The target is a RadC-like JAB domain-containing protein from Daejeonella.

Target sequence: MKKVSDIKIIYTPKIKHSKLPEIFSAHEAHLLFRKSWDIGKLYLVEQFKAMYLNSNGKVLGIYEISSGGLTYTQVDTRLIFLGAIKCCATSIILAHNHPSGNREPSDSDLRITRRLKEAGRLLEINIWDHLIITPEGYTSMRVSKIIR

Starting binder sequence: MTLQEALEEKFEDKGFEVFADTEPIDTEDYNYQLALLLEDEEGDNYLFSVFEKGENGELPEDKIEAVQETILDLVENDIGSARVYIN

Every structure and outcome described here is a computed prediction, not a laboratory measurement.

The first round makes the mutation L37F in the binder's second strand, where Leu37 rests against the target's helical residues Leu31, Leu32 and Lys35. The L37F variant is predicted to bind no differently from the starting design, which remains the current lead. The phenylalanine keeps target Leu32 and Lys35 but lets go of Leu31. Nearby, binder Phe19 reaches target Arg34 and binder Gln33 meets target His27, while some packing by the binder's acidic residues disappears. These gains and losses appear to cancel.

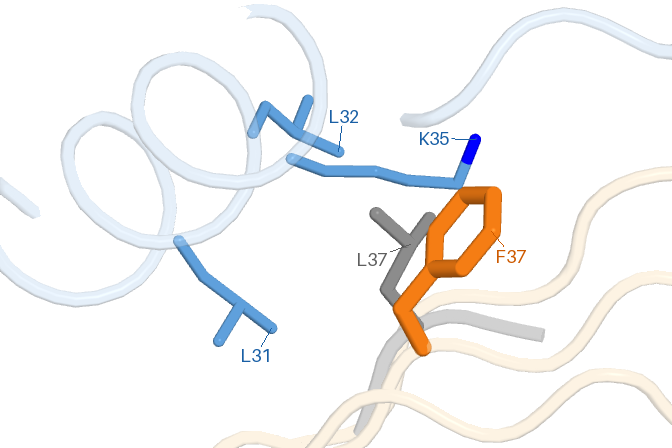
L37F beside target Leu31, Leu32 and Lys35, with the old side chain in gray, the new one in orange and target residues in blue. Here and below, any dashes link polar atoms that lie close in one sampled model; only those that persist from model to model count as bonds in the text.

The next mutation, L47M, lies in the third strand, where the leucine sits against target Pro21, Glu28 and Leu32. L47M probably leaves the binder holding the target just as tightly, and it is not kept. Methionine retains only the contact with Glu28. The contacts do not explain why this costs nothing, though both side chains are hydrophobic and similar in size.

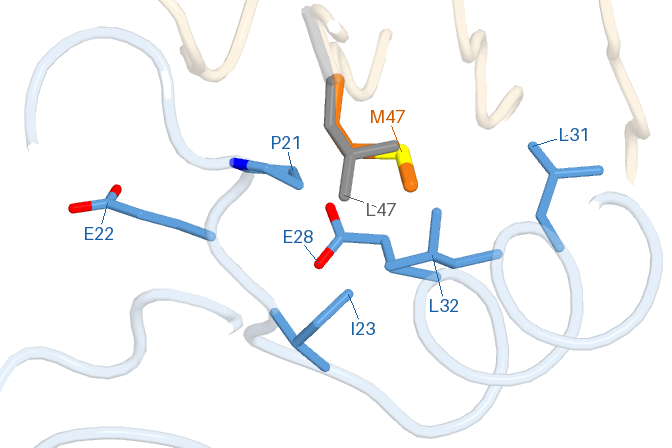
L47M among target Pro21, Glu22, Ile23, Glu28, Leu31 and Leu32.

Round three introduces G80S in a binder loop, where the glycine only grazes target Ser18 and Pro21. Swapping in serine is expected to make a stronger binder, and this variant becomes the current lead. Ser80 lies against target Lys19 and forms hydrogen bonds to the backbone of target Ser18 and Leu20, although binder Asp44 loses its salt bridge to Lys19. A small side chain may fill space that glycine leaves empty, or steady a flexible loop. This comparison cannot show whether the hydrogen bonds themselves matter.

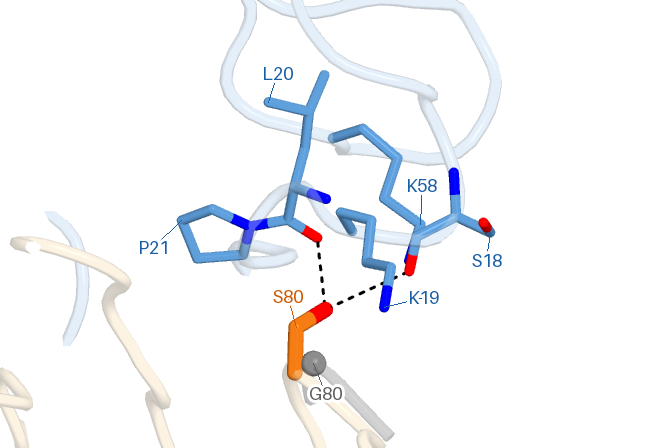
G80S beside target Ser18, Lys19, Leu20, Pro21 and Lys58.

Round four makes Q33D in the second strand, replacing a glutamine that hydrogen-bonds to target Ser25. The Q33D variant gains predicted affinity and takes over as the current lead. The shorter aspartate bonds to target His27 instead. A carboxylate is a good acceptor for a histidine ring NH, and binder Asp21 and Glu23 already lie against this histidine, so the mutation plausibly completes an acidic pocket around it.

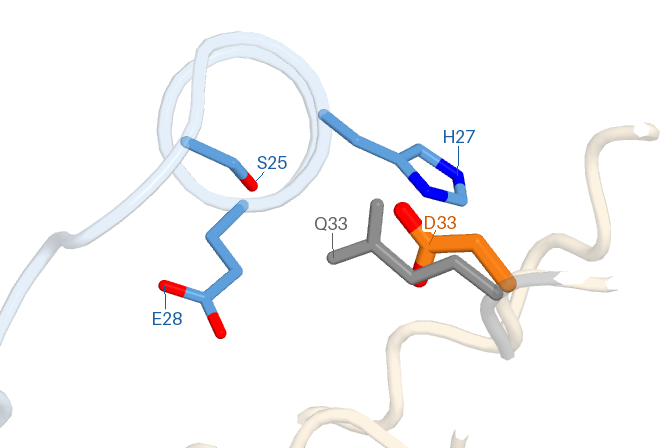
Q33D with target Ser25, His27 and Glu28.

The mutation S80A removes the hydroxyl from binder Ser80, which in the current lead bonds to the backbone of target Leu20. The S80A variant shows unchanged binding in the prediction, and serine stays. Alanine makes only glancing contact with target Lys19, Leu20 and Pro21. The hydrogen bond therefore seems dispensable, and the earlier gain may have come from simply having a small side chain here.

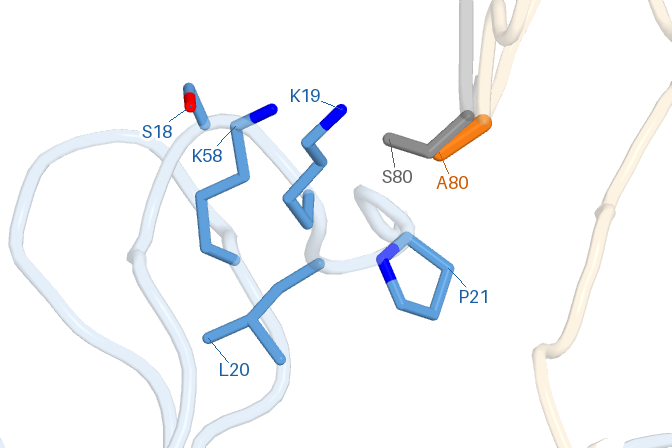
S80A beside the target stretch from Ser18 to Pro21, and target Lys58.

In the same binder loop, D78N replaces an aspartate that forms a salt bridge with target Lys19. The model suggests that D78N leaves affinity where it was, so the current lead stands. Asparagine has nearly the same shape but no charge, and it only brushes the lysine. The salt bridge apparently contributes little, as is common where water competes for both partners.

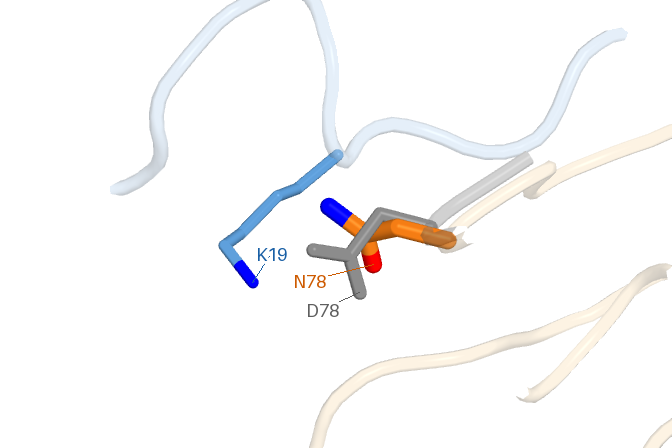
D78N next to target Lys19.

Round seven makes S80G, again removing the serine that bonds to the backbone of target Leu20. The S80G variant is predicted to be a weaker binder than the current lead and is set aside. Glycine is left with a faint contact to target Pro21. Since alanine matches serine and glycine falls short, the useful feature is probably the beta carbon, which adds a little bulk and limits the backbone's freedom.

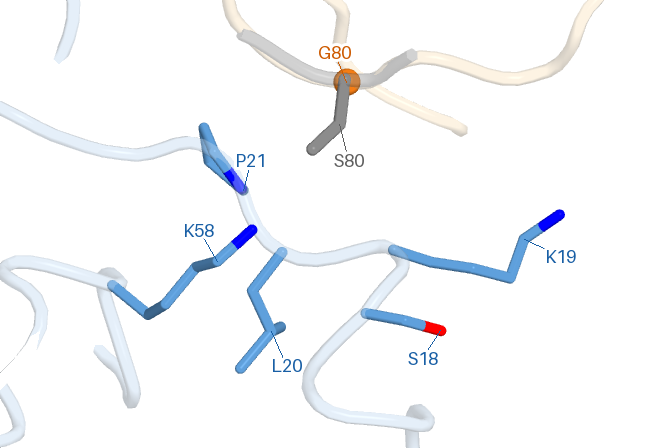
S80G near target Ser18, Lys19, Leu20, Pro21 and Lys58.

Round eight combines E23P and A35L. Binder Glu23, in the first strand, lies against target His27 and Tyr138 and hydrogen-bonds to the tyrosine, while binder Ala35, in the second strand, also touches His27. Together these mutations probably leave the binder holding the target far less tightly, and neither is kept. The model no longer settles on a reliable complex. Proline removes the carboxylate and lacks the backbone NH that strands use for pairing, and leucine may crowd the histidine. Either could be responsible.

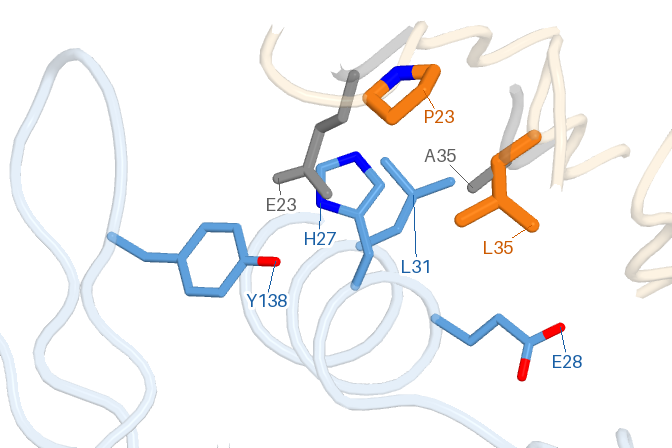
E23P and A35L with target His27, Glu28, Leu31 and Tyr138.

The mutation S49R changes a serine in the third strand that hydrogen-bonds to target Glu28. Swapping in arginine is expected to make a much weaker binder, so Ser49 stays. No trustworthy binding arrangement emerges. Arginine complements glutamate in charge, but a site within reach of a short serine probably has no room for so long a side chain.

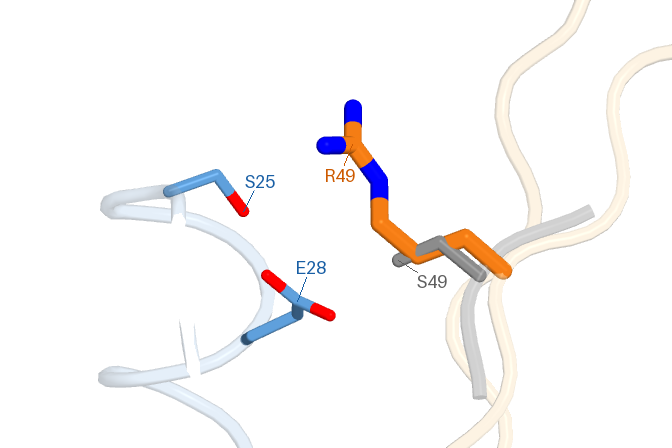
S49R with target Ser25 and Glu28.

Round ten makes D78F, replacing the loop aspartate that pairs with target Lys19. The D78F variant loses a great deal of predicted affinity and is discarded. The model cannot place this binder with any certainty. Loss of charge is an unlikely cause, because asparagine is tolerated. More plausibly, a rigid hydrophobic ring suits this polar site poorly or disturbs the loop.

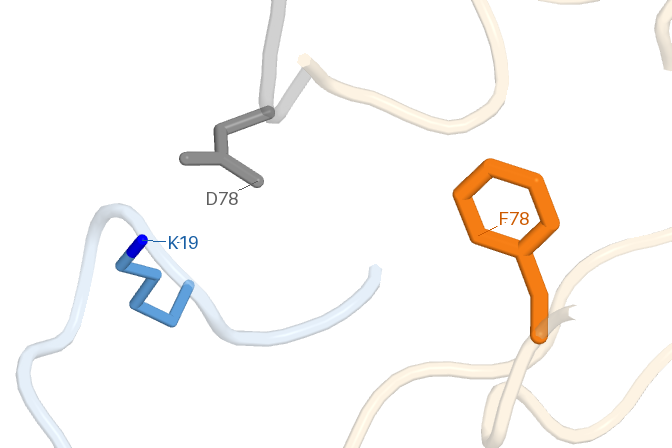
D78F near target Lys19, with the variant laid onto the earlier design's pose.

Round eleven pairs L37F with I79E. Binder Leu37 contacts target Leu31, Leu32 and Lys35, whereas the loop residue Ile79 has no lasting contact with the target. The double variant shows better predicted binding, and both mutations enter the current lead. Phe37 rests on Leu32 and Lys35, and Glu79 makes no steady contact. Target Lys35 trades its salt bridge with binder Glu39 for one with binder Glu17, and binder Phe19 reaches target Arg34. Glu79 might help by adding negative charge near a lysine-rich part of the target. However, L37F was neutral alone only in an earlier background, so the gain cannot be assigned to either mutation.

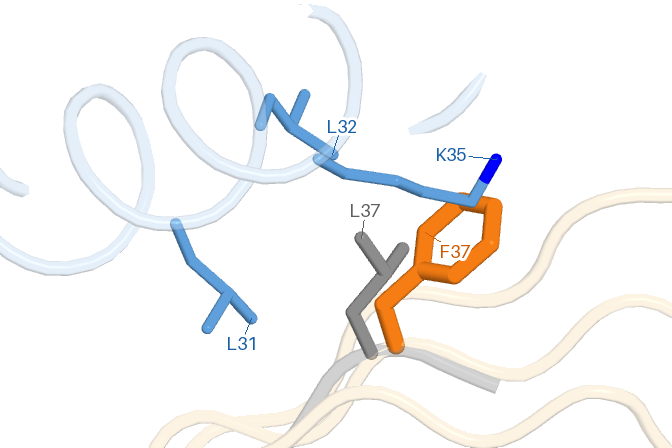
L37F against target Leu31, Leu32 and Lys35.

Three binder mutations come together next: P24E in the first strand, E52F in the third and G54A in a loop. None of the original residues touches the target consistently. The model suggests that the trio leaves affinity higher than before, and all three are carried forward. The new residues make no steady target contact either, so the interface does not explain the gain. Replacing a strand proline or a flexible glycine could stabilize the binder's fold, but the individual effects are unknown.

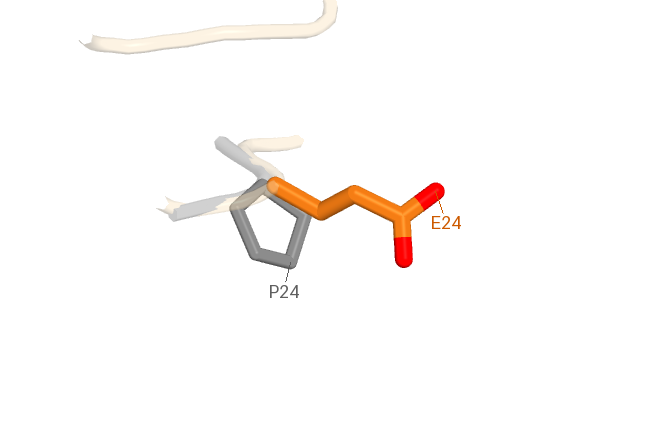
P24E, with no target residue close enough to be drawn.

Round thirteen alters the first strand with F19E, T22A and E23R. Binder Phe19 leans on target Lys35, binder Thr22 skims target His27, and binder Glu23 contacts both His27 and target Tyr138. This variant is predicted to be a far weaker binder than the current lead, which is retained. Its position on the target becomes uncertain. Removing an aromatic contact and reversing a charge beside His27 are both plausible causes, and a contribution from T22A cannot be excluded.

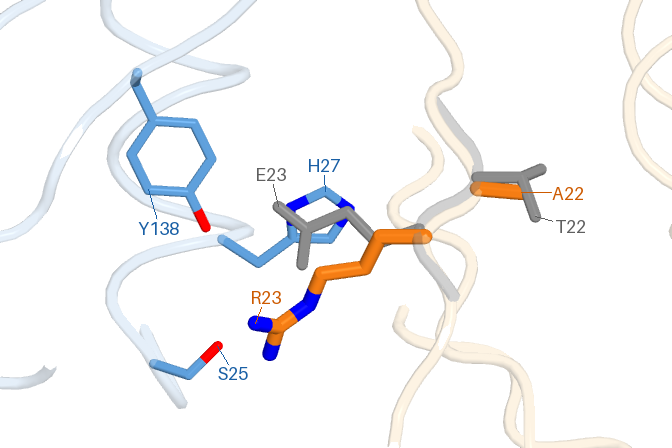
T22A and E23R with target Ser25, His27 and Tyr138.

The mutation D78R reverses the charge of the binder aspartate that pairs with target Lys19. D78R probably leaves the binder holding the target just as tightly, and Asp78 stays. The arginine makes no persistent target contact, and may simply point into solvent. Acidic, neutral and basic polar residues all perform alike here, which suggests that compatibility with water matters more than charge.

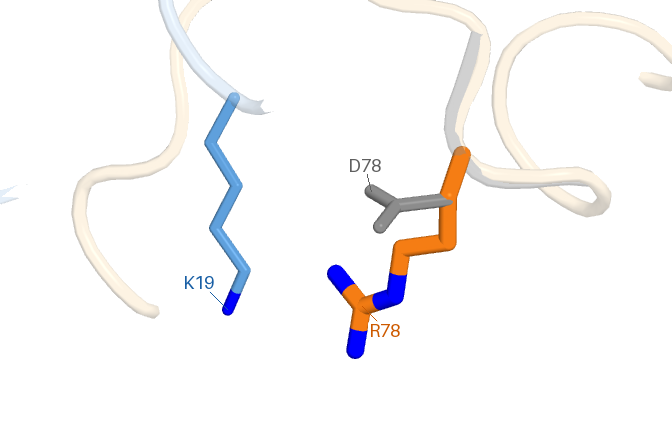
D78R near target Lys19.

Round fifteen makes D33Y, replacing the binder aspartate that touches and hydrogen-bonds to target His27. Swapping in tyrosine is expected to make a much weaker binder, and the mutation is dropped. Tyr33 lies against target Ser25 and His27 and bonds to target Ser25 and Glu28, but the hydrogen bond to His27 is gone. Glutamine also bonded to Ser25 and also ranked below aspartate. A compact acidic partner for the histidine thus seems worth more than a wider spread of contacts.

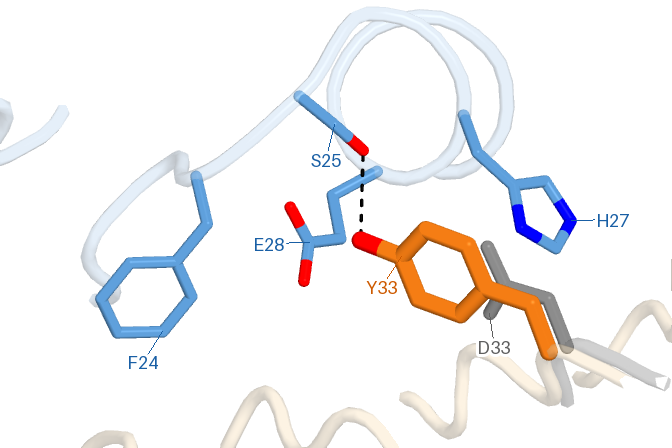
D33Y with target Phe24, Ser25, His27 and Glu28.

Round sixteen combines F19Y, E23F and E39N. Binder Phe19 rests on target Lys35, which binder Glu39 only grazes, and binder Glu23 engages target His27 and Tyr138. The triple variant loses much of its predicted affinity and is not kept. The model finds no dependable way to dock it. Phenylalanine cannot reproduce the glutamate's hydrogen bond, and every variant lacking Glu23 fares badly. Each also carries other mutations, however, so the importance of Glu23 remains an inference.

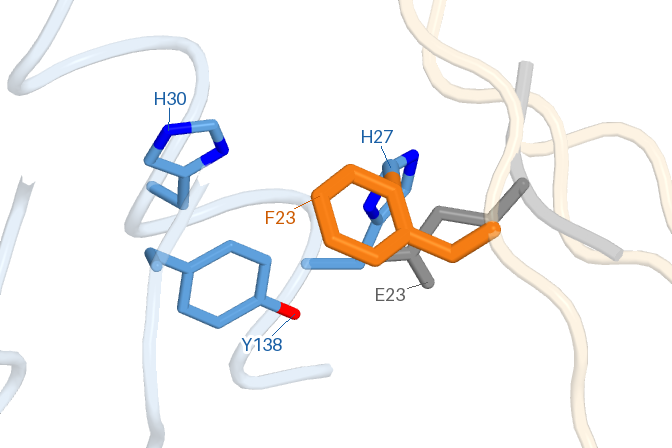
E23F with target His27, His30 and Tyr138.

The best design overall comes from round twelve and carries P24E, Q33D, L37F, E52F, G54A, I79E and G80S. It is predicted to bind far better than the starting design, with a confidently modelled interface.

Final binder sequence: MTLQEALEEKFEDKGFEVFADTEEIDTEDYNYDLALFLEDEEGDNYLFSVFFKAENGELPEDKIEAVQETILDLVENDESSARVYIN

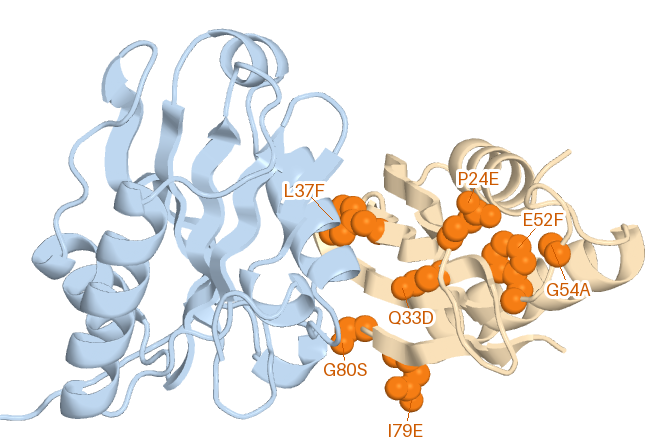
The whole final complex, with the target in pale blue, the binder in pale orange and the side chains that differ from the start as orange spheres.

For this target, the predictions favor a binder that surrounds His27 with acidic side chains: Asp21, Asp33 and probably Glu23, which also bonds to target Tyr138. Small residues accompany them, with binder Ala35 against target His27 and Leu31, and binder Ser49 bonded to target Glu28. Hydrophobic residues cover the neighboring surface. Binder Phe19 and a leucine or phenylalanine at position 37 meet target Lys35, and leucine or methionine serves at position 47, near target Glu28 and Leu32.

At the target segment from Lys19 to Pro21, the predictions favor serine or alanine at binder position 80 and a polar residue at position 78, whatever its charge. Binder Ser81 and Arg83 extend the interface to target Glu22 and Phe24, though neither is tested. The predictions disfavor glycine at binder position 80, tyrosine at 33, arginine at 49, phenylalanine at 78, and the combinations that replace Glu23. They also suggest that residues outside the interface deserve attention, since changing them can improve modelled binding.